Substitutions in an antibody Fv designed against spermidine synthase

The target was spermidine synthase from Flavobacteriaceae: MGFILIMSTIYKHTEAHIYSHKFWTDCTEPQELRETFERFLTEVDFTIVLFNEHHFTEQGYTCFWLLGESHLAIHTFPESSKSYVELSSCNKAKRDLFVLKVNAQKNISIA

The starting Fv, with its heavy chain (HC) and light chain (LC) each numbered sequentially: VH: QVQLVQSGAEVKKPGASVKVSCKAFGYDFTSYNIHWVRQAPGQGLEWVGWIMPVADYTRYAQKFQGRVTMTRDTSISTAYMELSRLRSDDTAVYYCAREGLLPRRNDTSWGQGTMVTVSS VL: DIQMTQSPSSVSASVGDRVTIACQASQYIYNYLNWYQQRPGKAPQLLIYKASSLQSGVPSRFSGSGSGTDFTLTINSLQPEDFATYYCQQWQRARWTFGGGTKLEIK

Backbone model:
């Protein structure tokens, strides 16, 4: 009879707790979006590792901040007069503070 | 119209504490940060720190860390700055200012200032 | 911390003159810079935001230029009400740092 080899799974389960916040804004101006959200990120103490952006030939703009264990992305839809914003972060406290800052804004339309 | 109204002048002895108030009018108090800036007689402007009223979240200049506490009461739209262990070189006019750096138009608003005199 | 170096510390000028005030940041701050005017005994008042944008109600004889680390406030055709102290202020990352100020005096 063969030996039964009991192999402990050496597979390591890596669980990422991702805390996200997604919303629409009626701002479609790239510079305004960049300045506003970069400021919000720094106010809540995210470290900005990299910023990239792209202006599409016909219309539209996309930008992205790579943060520590996080990112923020913005996609404009000028044809619908709105932009989509998404924060994904492994840091719940910073995500929650970002949400509070965004939801308190009365000087830009955030839906 | 945005307006920030500060509490009156204070005279303190070294080692005491002072708490300056800043009441906001004409806007949603929780939408903007409140900064505190001081100016010693004949000197330039010096940033002390800020508070994010919606979250009771603060950031202080390193020089003041451990001696300053910023708080707020959102029910009366008022921010506070308390500075402890006062020294004579803390004599200054203390201003509150609402941030005004918005993408479309910026309108930073300043309080009238509060003179704090620290004398032995 | 970002240091702001402002020059000159004072300047004497006559009504009608053109004055230039410089401000240099110790780090790259894009256009996250304001200019303030302060009269004696008064709170500072915003003149220029985002390096070059004129605040509402500010006369067009005031202008700002620059980006990155080197910034300039220019006042064309000085008026009597322009004699005051001027400050640059950086606001990157929601921390404020002021220049040392430039006192603009008559004569």

All structures and changes in binding came from a computational model that assessed predicted interfaces, and none was measured.

The first step was HC Y32F/V54L/R59T. HC Y32 had no stable contact, V54 lay against target L100 and A104, and R59 hydrogen-bonded to the backbone of target E43. Predicted binding was weaker, so the starting design remained the template. HC F32 reached target R39 and HC L54 added target K101, but HC T59 lost contact, the pose shifted, and HC S31 lost its bonds to target A104 and Q105. No single substitution could be blamed.

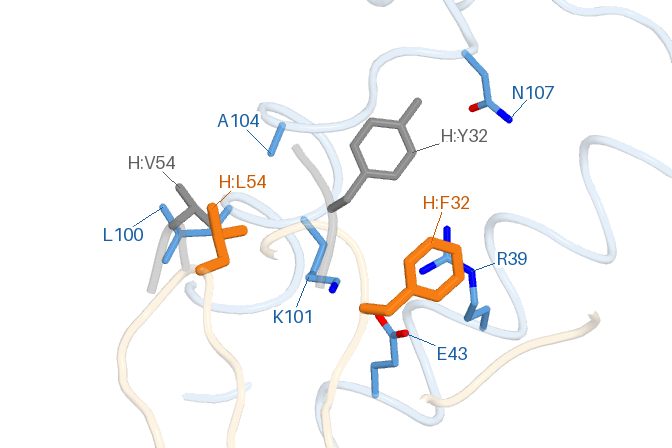
HC V54L and Y32F near target R39, L100, K101 and A104, with old side chains gray, new ones orange and target residues blue. The close-ups each come from a single predicted structure, whose polar contacts are dashed; a bond that most other predictions lack is treated as absent in the text.

Next, HC A55L/R104T was combined with LC R93Y. HC A55 had grazed target L97 and L100, HC R104 formed a salt bridge with target E32, and LC R93 rested on target T42. Predicted affinity decreased sharply. The complex could not be modelled with confidence, leaving the cause unresolved.

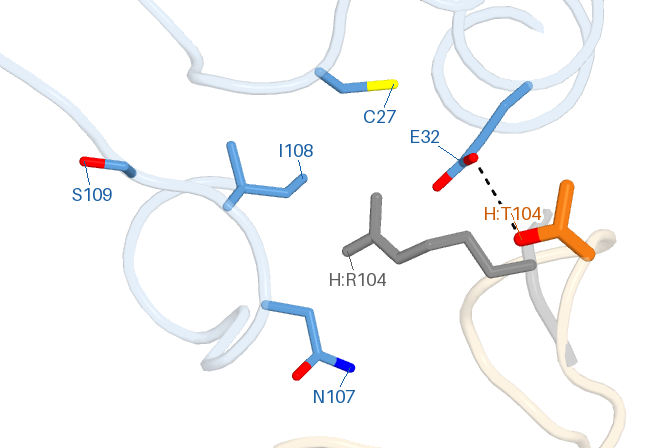
HC R104T near target C27, E32 and I108.

HC P103F replaced a CDR-H3 proline that touched target E32. The variant was predicted to bind more tightly and became the template. The phenylalanine kept that contact and also reached target C27, L33, T36 and I108, suggesting that its ring covered a largely nonpolar patch beyond the reach of proline.

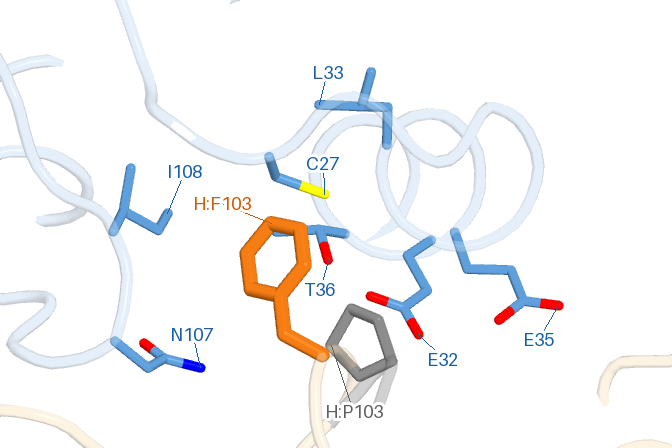
HC P103F with target C27, E32, L33, T36 and I108.

HC S31N altered a CDR-H1 serine that hydrogen-bonded to the backbone of target A104 and, through its own backbone, to target Q105. The result was inferior by the score. Asparagine kept the latter bond but merely touched A104, and HC D28 lost contact with target K106. The longer side chain probably fitted less well so close to the target backbone.

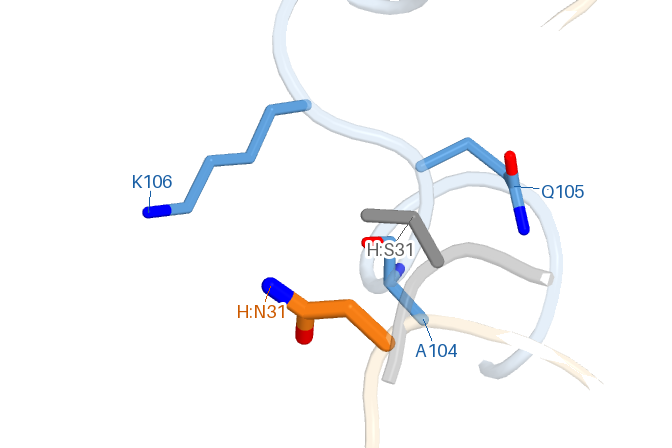
HC S31N with target A104, Q105 and K106.

HC R59Q changed a CDR-H2 arginine that, in this template, bonded to the backbone of target T42 and E43 and paired with target D45. Predicted affinity was essentially unchanged, and the template was kept. Glutamine retained only the E43 bond, implying that the salt bridge contributed little.

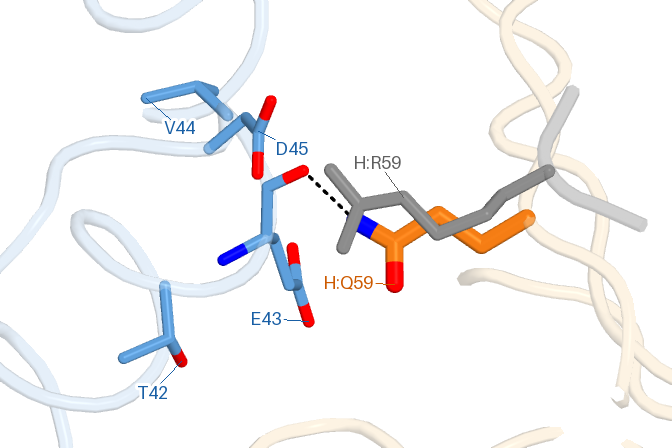
HC R59Q with target T42, E43 and D45.

LC Y30F removed the hydroxyl from a CDR-L1 tyrosine lying against target R34. The variant scored level with the template and was not adopted. Phenylalanine only brushed target R34 and E38, so the tyrosine's closer packing appeared dispensable.

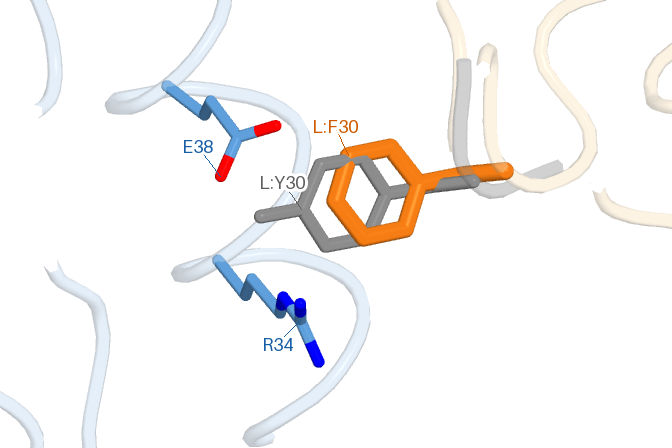
LC Y30F with target R34 and E38.

HC R59Y returned to the arginine that engaged target T42, E43 and D45. Predicted binding was comparable, and arginine stayed. Tyrosine made no lasting contact, further evidence that the interface depended little on this position.

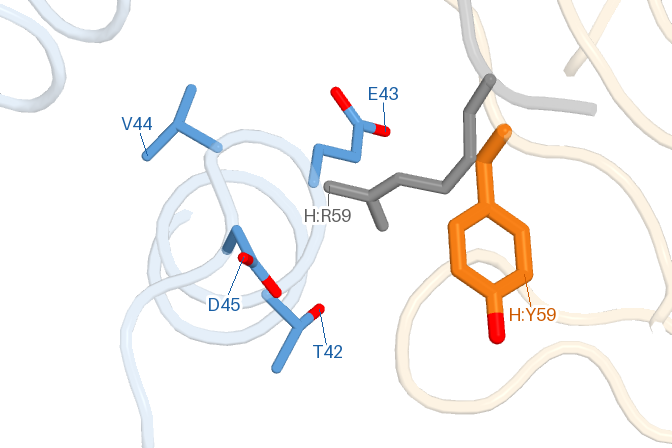
HC R59Y near target T42, E43 and D45.

HC N33P replaced a CDR-H1 asparagine hydrogen-bonded to target E43 and K101. The variant was predicted to bind far more weakly, and no reliable pose emerged. Proline lacks a polar side chain and constrains the backbone, and either property could have been responsible.

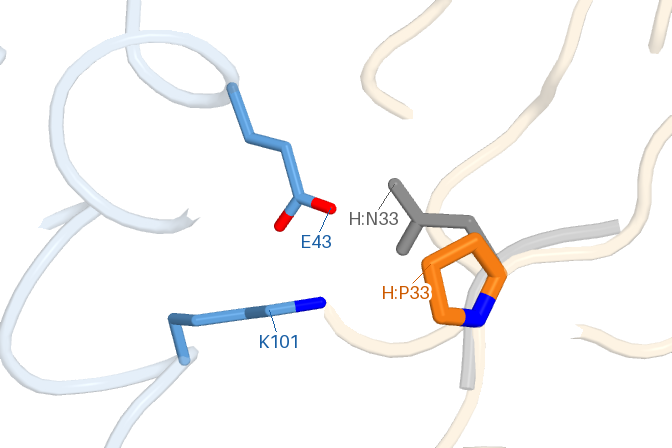
HC N33P near target E43 and K101.

The following step joined HC R59H/E99S with LC R93K. HC R59 had engaged target T42, E43 and D45, and LC R93 contacted T42, while HC E99 formed salt bridges with target R39 and K101 close to the like-charged E43. Predicted affinity hardly moved, and the template stood. In a shifted pose, HC H59 lost contact, HC S99 bonded to target E43 and LC K93 to target T47. New backbone bonds from HC S31 to target R39 and K101 may have helped offset the lost salt bridges.

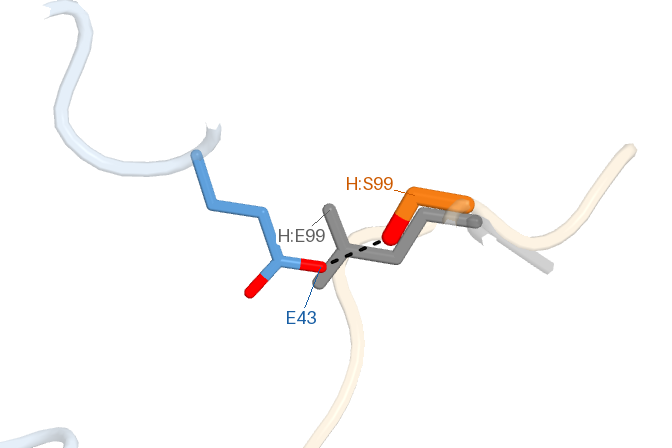
HC E99S with target E43, the old binder overlaid on the new pose.

HC V54Y enlarged the CDR-H2 valine that sat on target L100 and A104. Predicted binding was weaker. Tyrosine touched target L100 and K101 but not A104, and HC M52 lost its contact with K101. Together with the earlier leucine variant, this suggested limited room against the target helix.

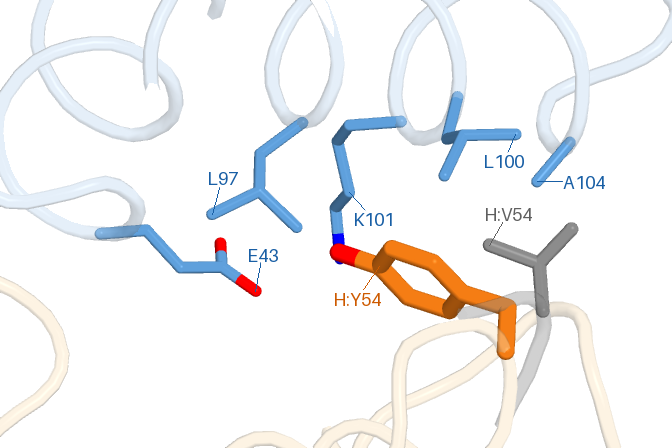
HC V54Y with target L100, K101 and A104.

LC Y30R put a positive charge in place of the tyrosine on target R34. Predicted affinity increased, and the substitution was carried forward. Arginine still lay against R34 despite their like charges, while HC L102 gained target F40 and HC F103 lost target L33. These contacts did not clearly explain the gain, although attraction to nearby target E35 and E38 was plausible.

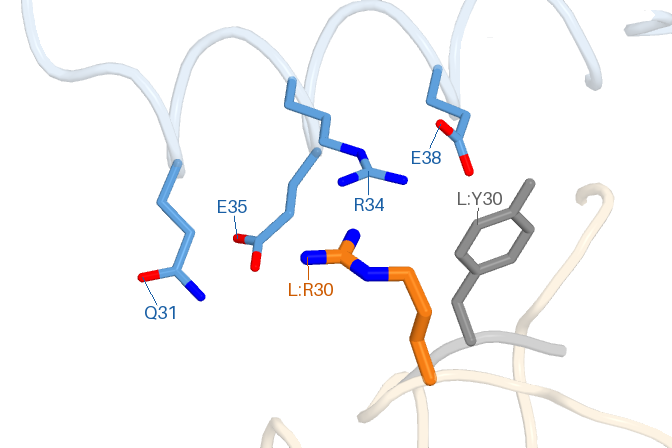
LC Y30R with target R34, E35 and E38.

LC R93N shortened the CDR-L3 arginine resting on target T42. The score was about the same, and the template was retained. Asparagine scarcely reached T42, suggesting a minor contact, and LC R30 traded its packing on target R34 for a salt bridge with target E38.

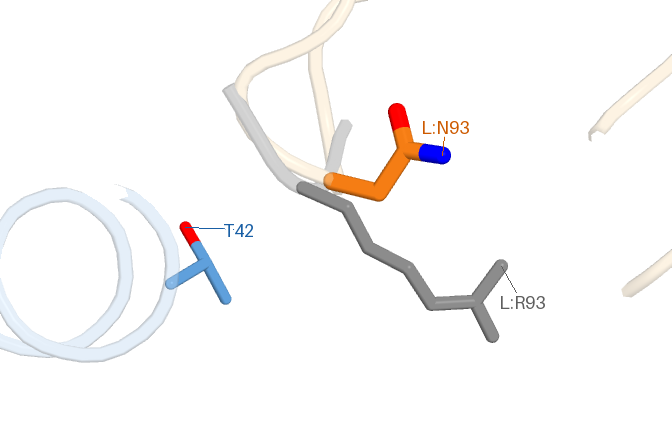
LC R93N near target T42.

HC Y57K/L101F/L102F spanned CDR-H2 and CDR-H3. HC Y57 had touched target L97, HC L101 grazed target N107, and HC L102 lay on target T36, R39 and F40. The variant was superior by the score and became the template. HC K57 contacted target V44 and L97 and paired with D45, the HC F101 backbone bonded to target R39, and HC F102 met target F40 and Q105. Both charge pairing and aromatic packing may have helped, but their effects were not separated.

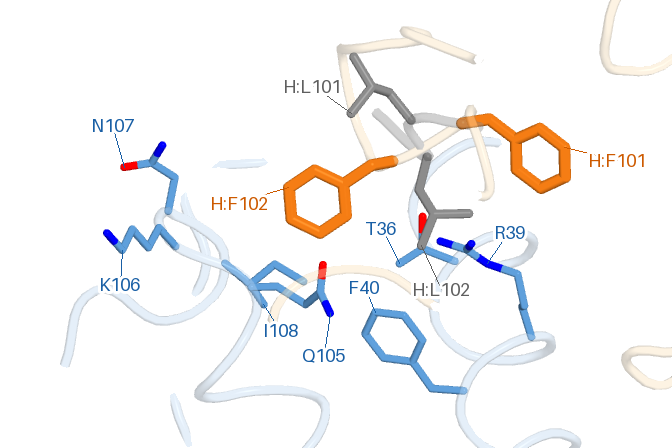
HC L101F and L102F with target T36, R39, F40 and Q105.

HC S31L placed a nonpolar side chain where serine bonded to target A104 and Q105. Predicted binding was much weaker. Leucine touched target A104 and I108 but lost the A104 bond, while HC F103 left I108 and the salt bridge from HC D28 to target K106 disappeared. As with asparagine, extra bulk seemed to disturb neighboring contacts.

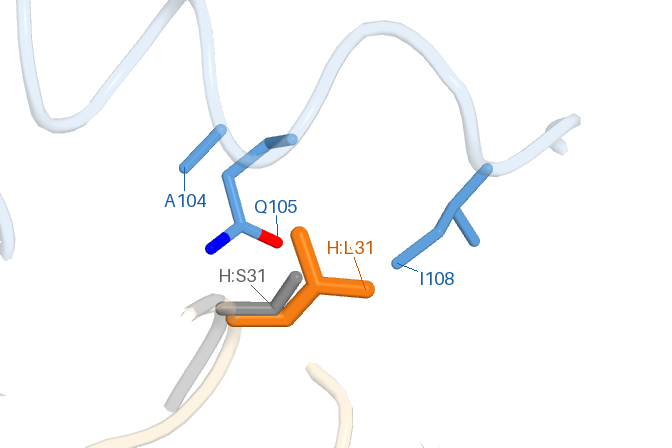
HC S31L with target A104, Q105 and I108.

LC K50A truncated a CDR-L2 lysine paired with target E32 and E35. Predicted affinity held steady, and lysine was kept. Alanine made only a glancing contact with E35, but LC W91 now packed there and LC R30 paired with target E38, possibly compensating.

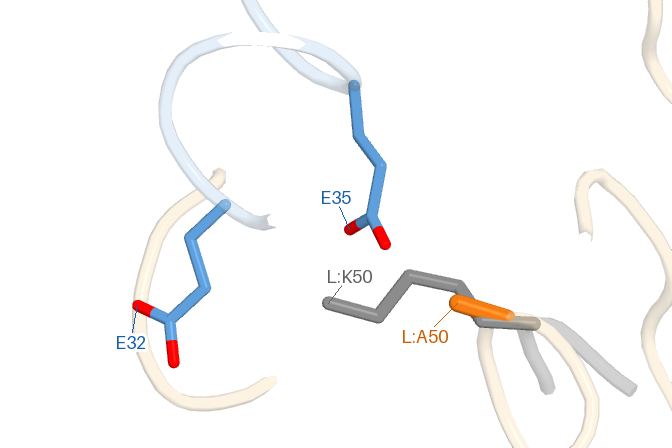
LC K50A near target E32 and E35.

HC Y32G removed a CDR-H1 ring that only skimmed target Q105. There was no appreciable change in predicted binding, and the template stayed. Glycine made no stable contact, and the HC F103 backbone gained a bond to target E32. HC S31 lost its bond to target A104, hinting that the serine's small size mattered more than that bond.

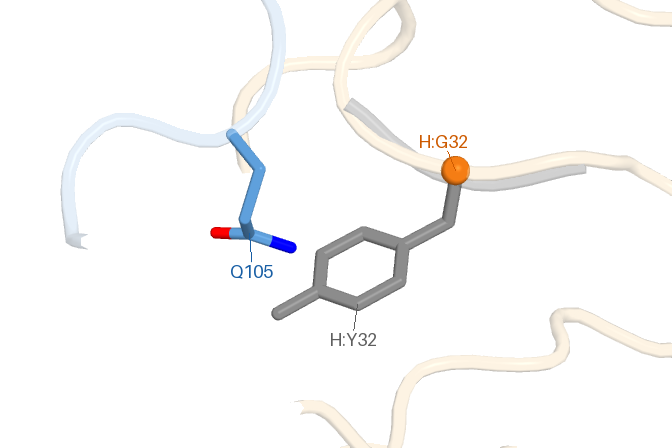
HC Y32G near target Q105.

HC K57Y/E99P was then combined with LC Q92M. HC K57 had engaged target V44, D45 and L97, HC E99 paired with target R39 and K101, and LC Q92 had no consistent partner. The variant was far inferior by the score. The pose shifted, HC Y57 kept only target L97, HC P99 grazed target E43, and LC M92 brushed target F46, T47 and I48. Lost salt bridges and a proline-constrained CDR-H3 were both possible causes.

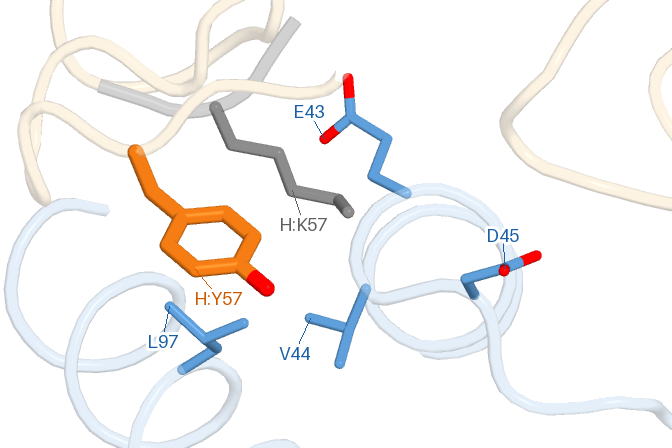
HC K57Y with target V44, D45 and L97.

LC K50N exchanged the lysine paired with target E32 and E35 for a neutral amide. Predicted binding was similar, and the substitution was not adopted. Asparagine hydrogen-bonded to E35, and LC R30 again paired with target E38. As with alanine, the positive charge at this position appeared unnecessary.

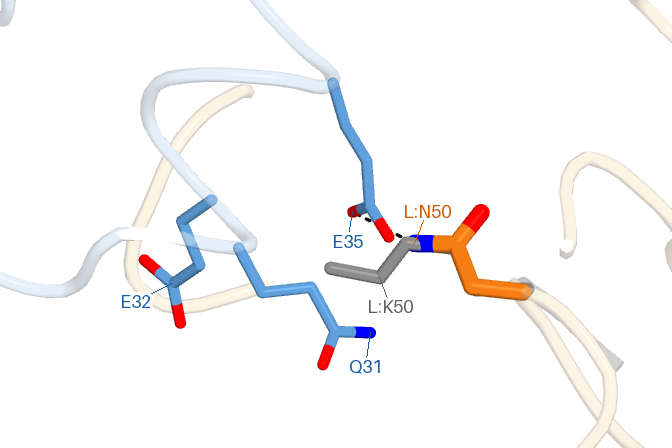
LC K50N with target Q31, E32 and E35.

The best design carried HC Y57K/L101F/L102F/P103F and LC Y30R. Its interface was modelled confidently, and it was predicted to bind far more tightly than the starting Fv.

Its sequence was: VH: QVQLVQSGAEVKKPGASVKVSCKAFGYDFTSYNIHWVRQAPGQGLEWVGWIMPVADKTRYAQKFQGRVTMTRDTSISTAYMELSRLRSDDTAVYYCAREGFFFRRNDTSWGQGTMVTVSS VL: DIQMTQSPSSVSASVGDRVTIACQASQYIRNYLNWYQQRPGKAPQLLIYKASSLQSGVPSRFSGSGSGTDFTLTINSLQPEDFATYYCQQWQRARWTFGGGTKLEIK

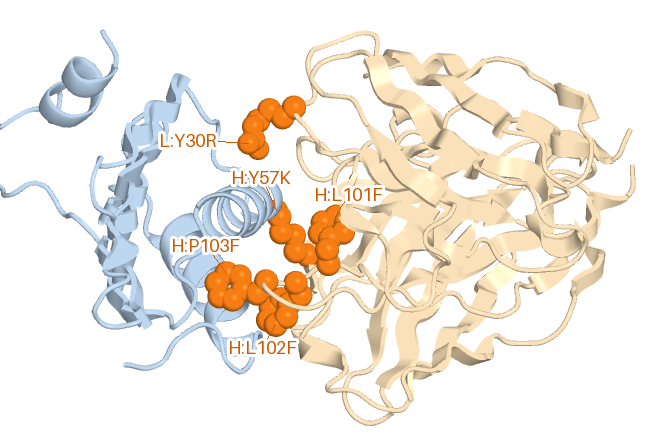
The final complex, with the target pale blue, the binder pale orange and the side chains that differ from the start as orange spheres.

Overall, the predictions favored an aromatic CDR-H3, most clearly HC F103 on the patch formed by target C27, L33, T36, F37 and I108. HC F101, HC F102 against target F40, and HC K57 beside target D45 were favored as a group. At LC 30, near target R34, E35 and E38, arginine was preferred to tyrosine or phenylalanine. The predictions also favored keeping a small serine at HC 31, a compact valine at HC 54, and asparagine at HC 33 to bond with target E43 and K101. HC E99 paired with target R39 and K101, and both variants that replaced it shifted the pose, although it was never changed alone.

HC 32, HC 59, LC 50 and LC 93 tolerated the single substitutions tried, even where salt bridges were lost. The changes to avoid, by these predictions, were added bulk at HC 31 or HC 54, proline at HC 33 and, less certainly, proline at HC 99.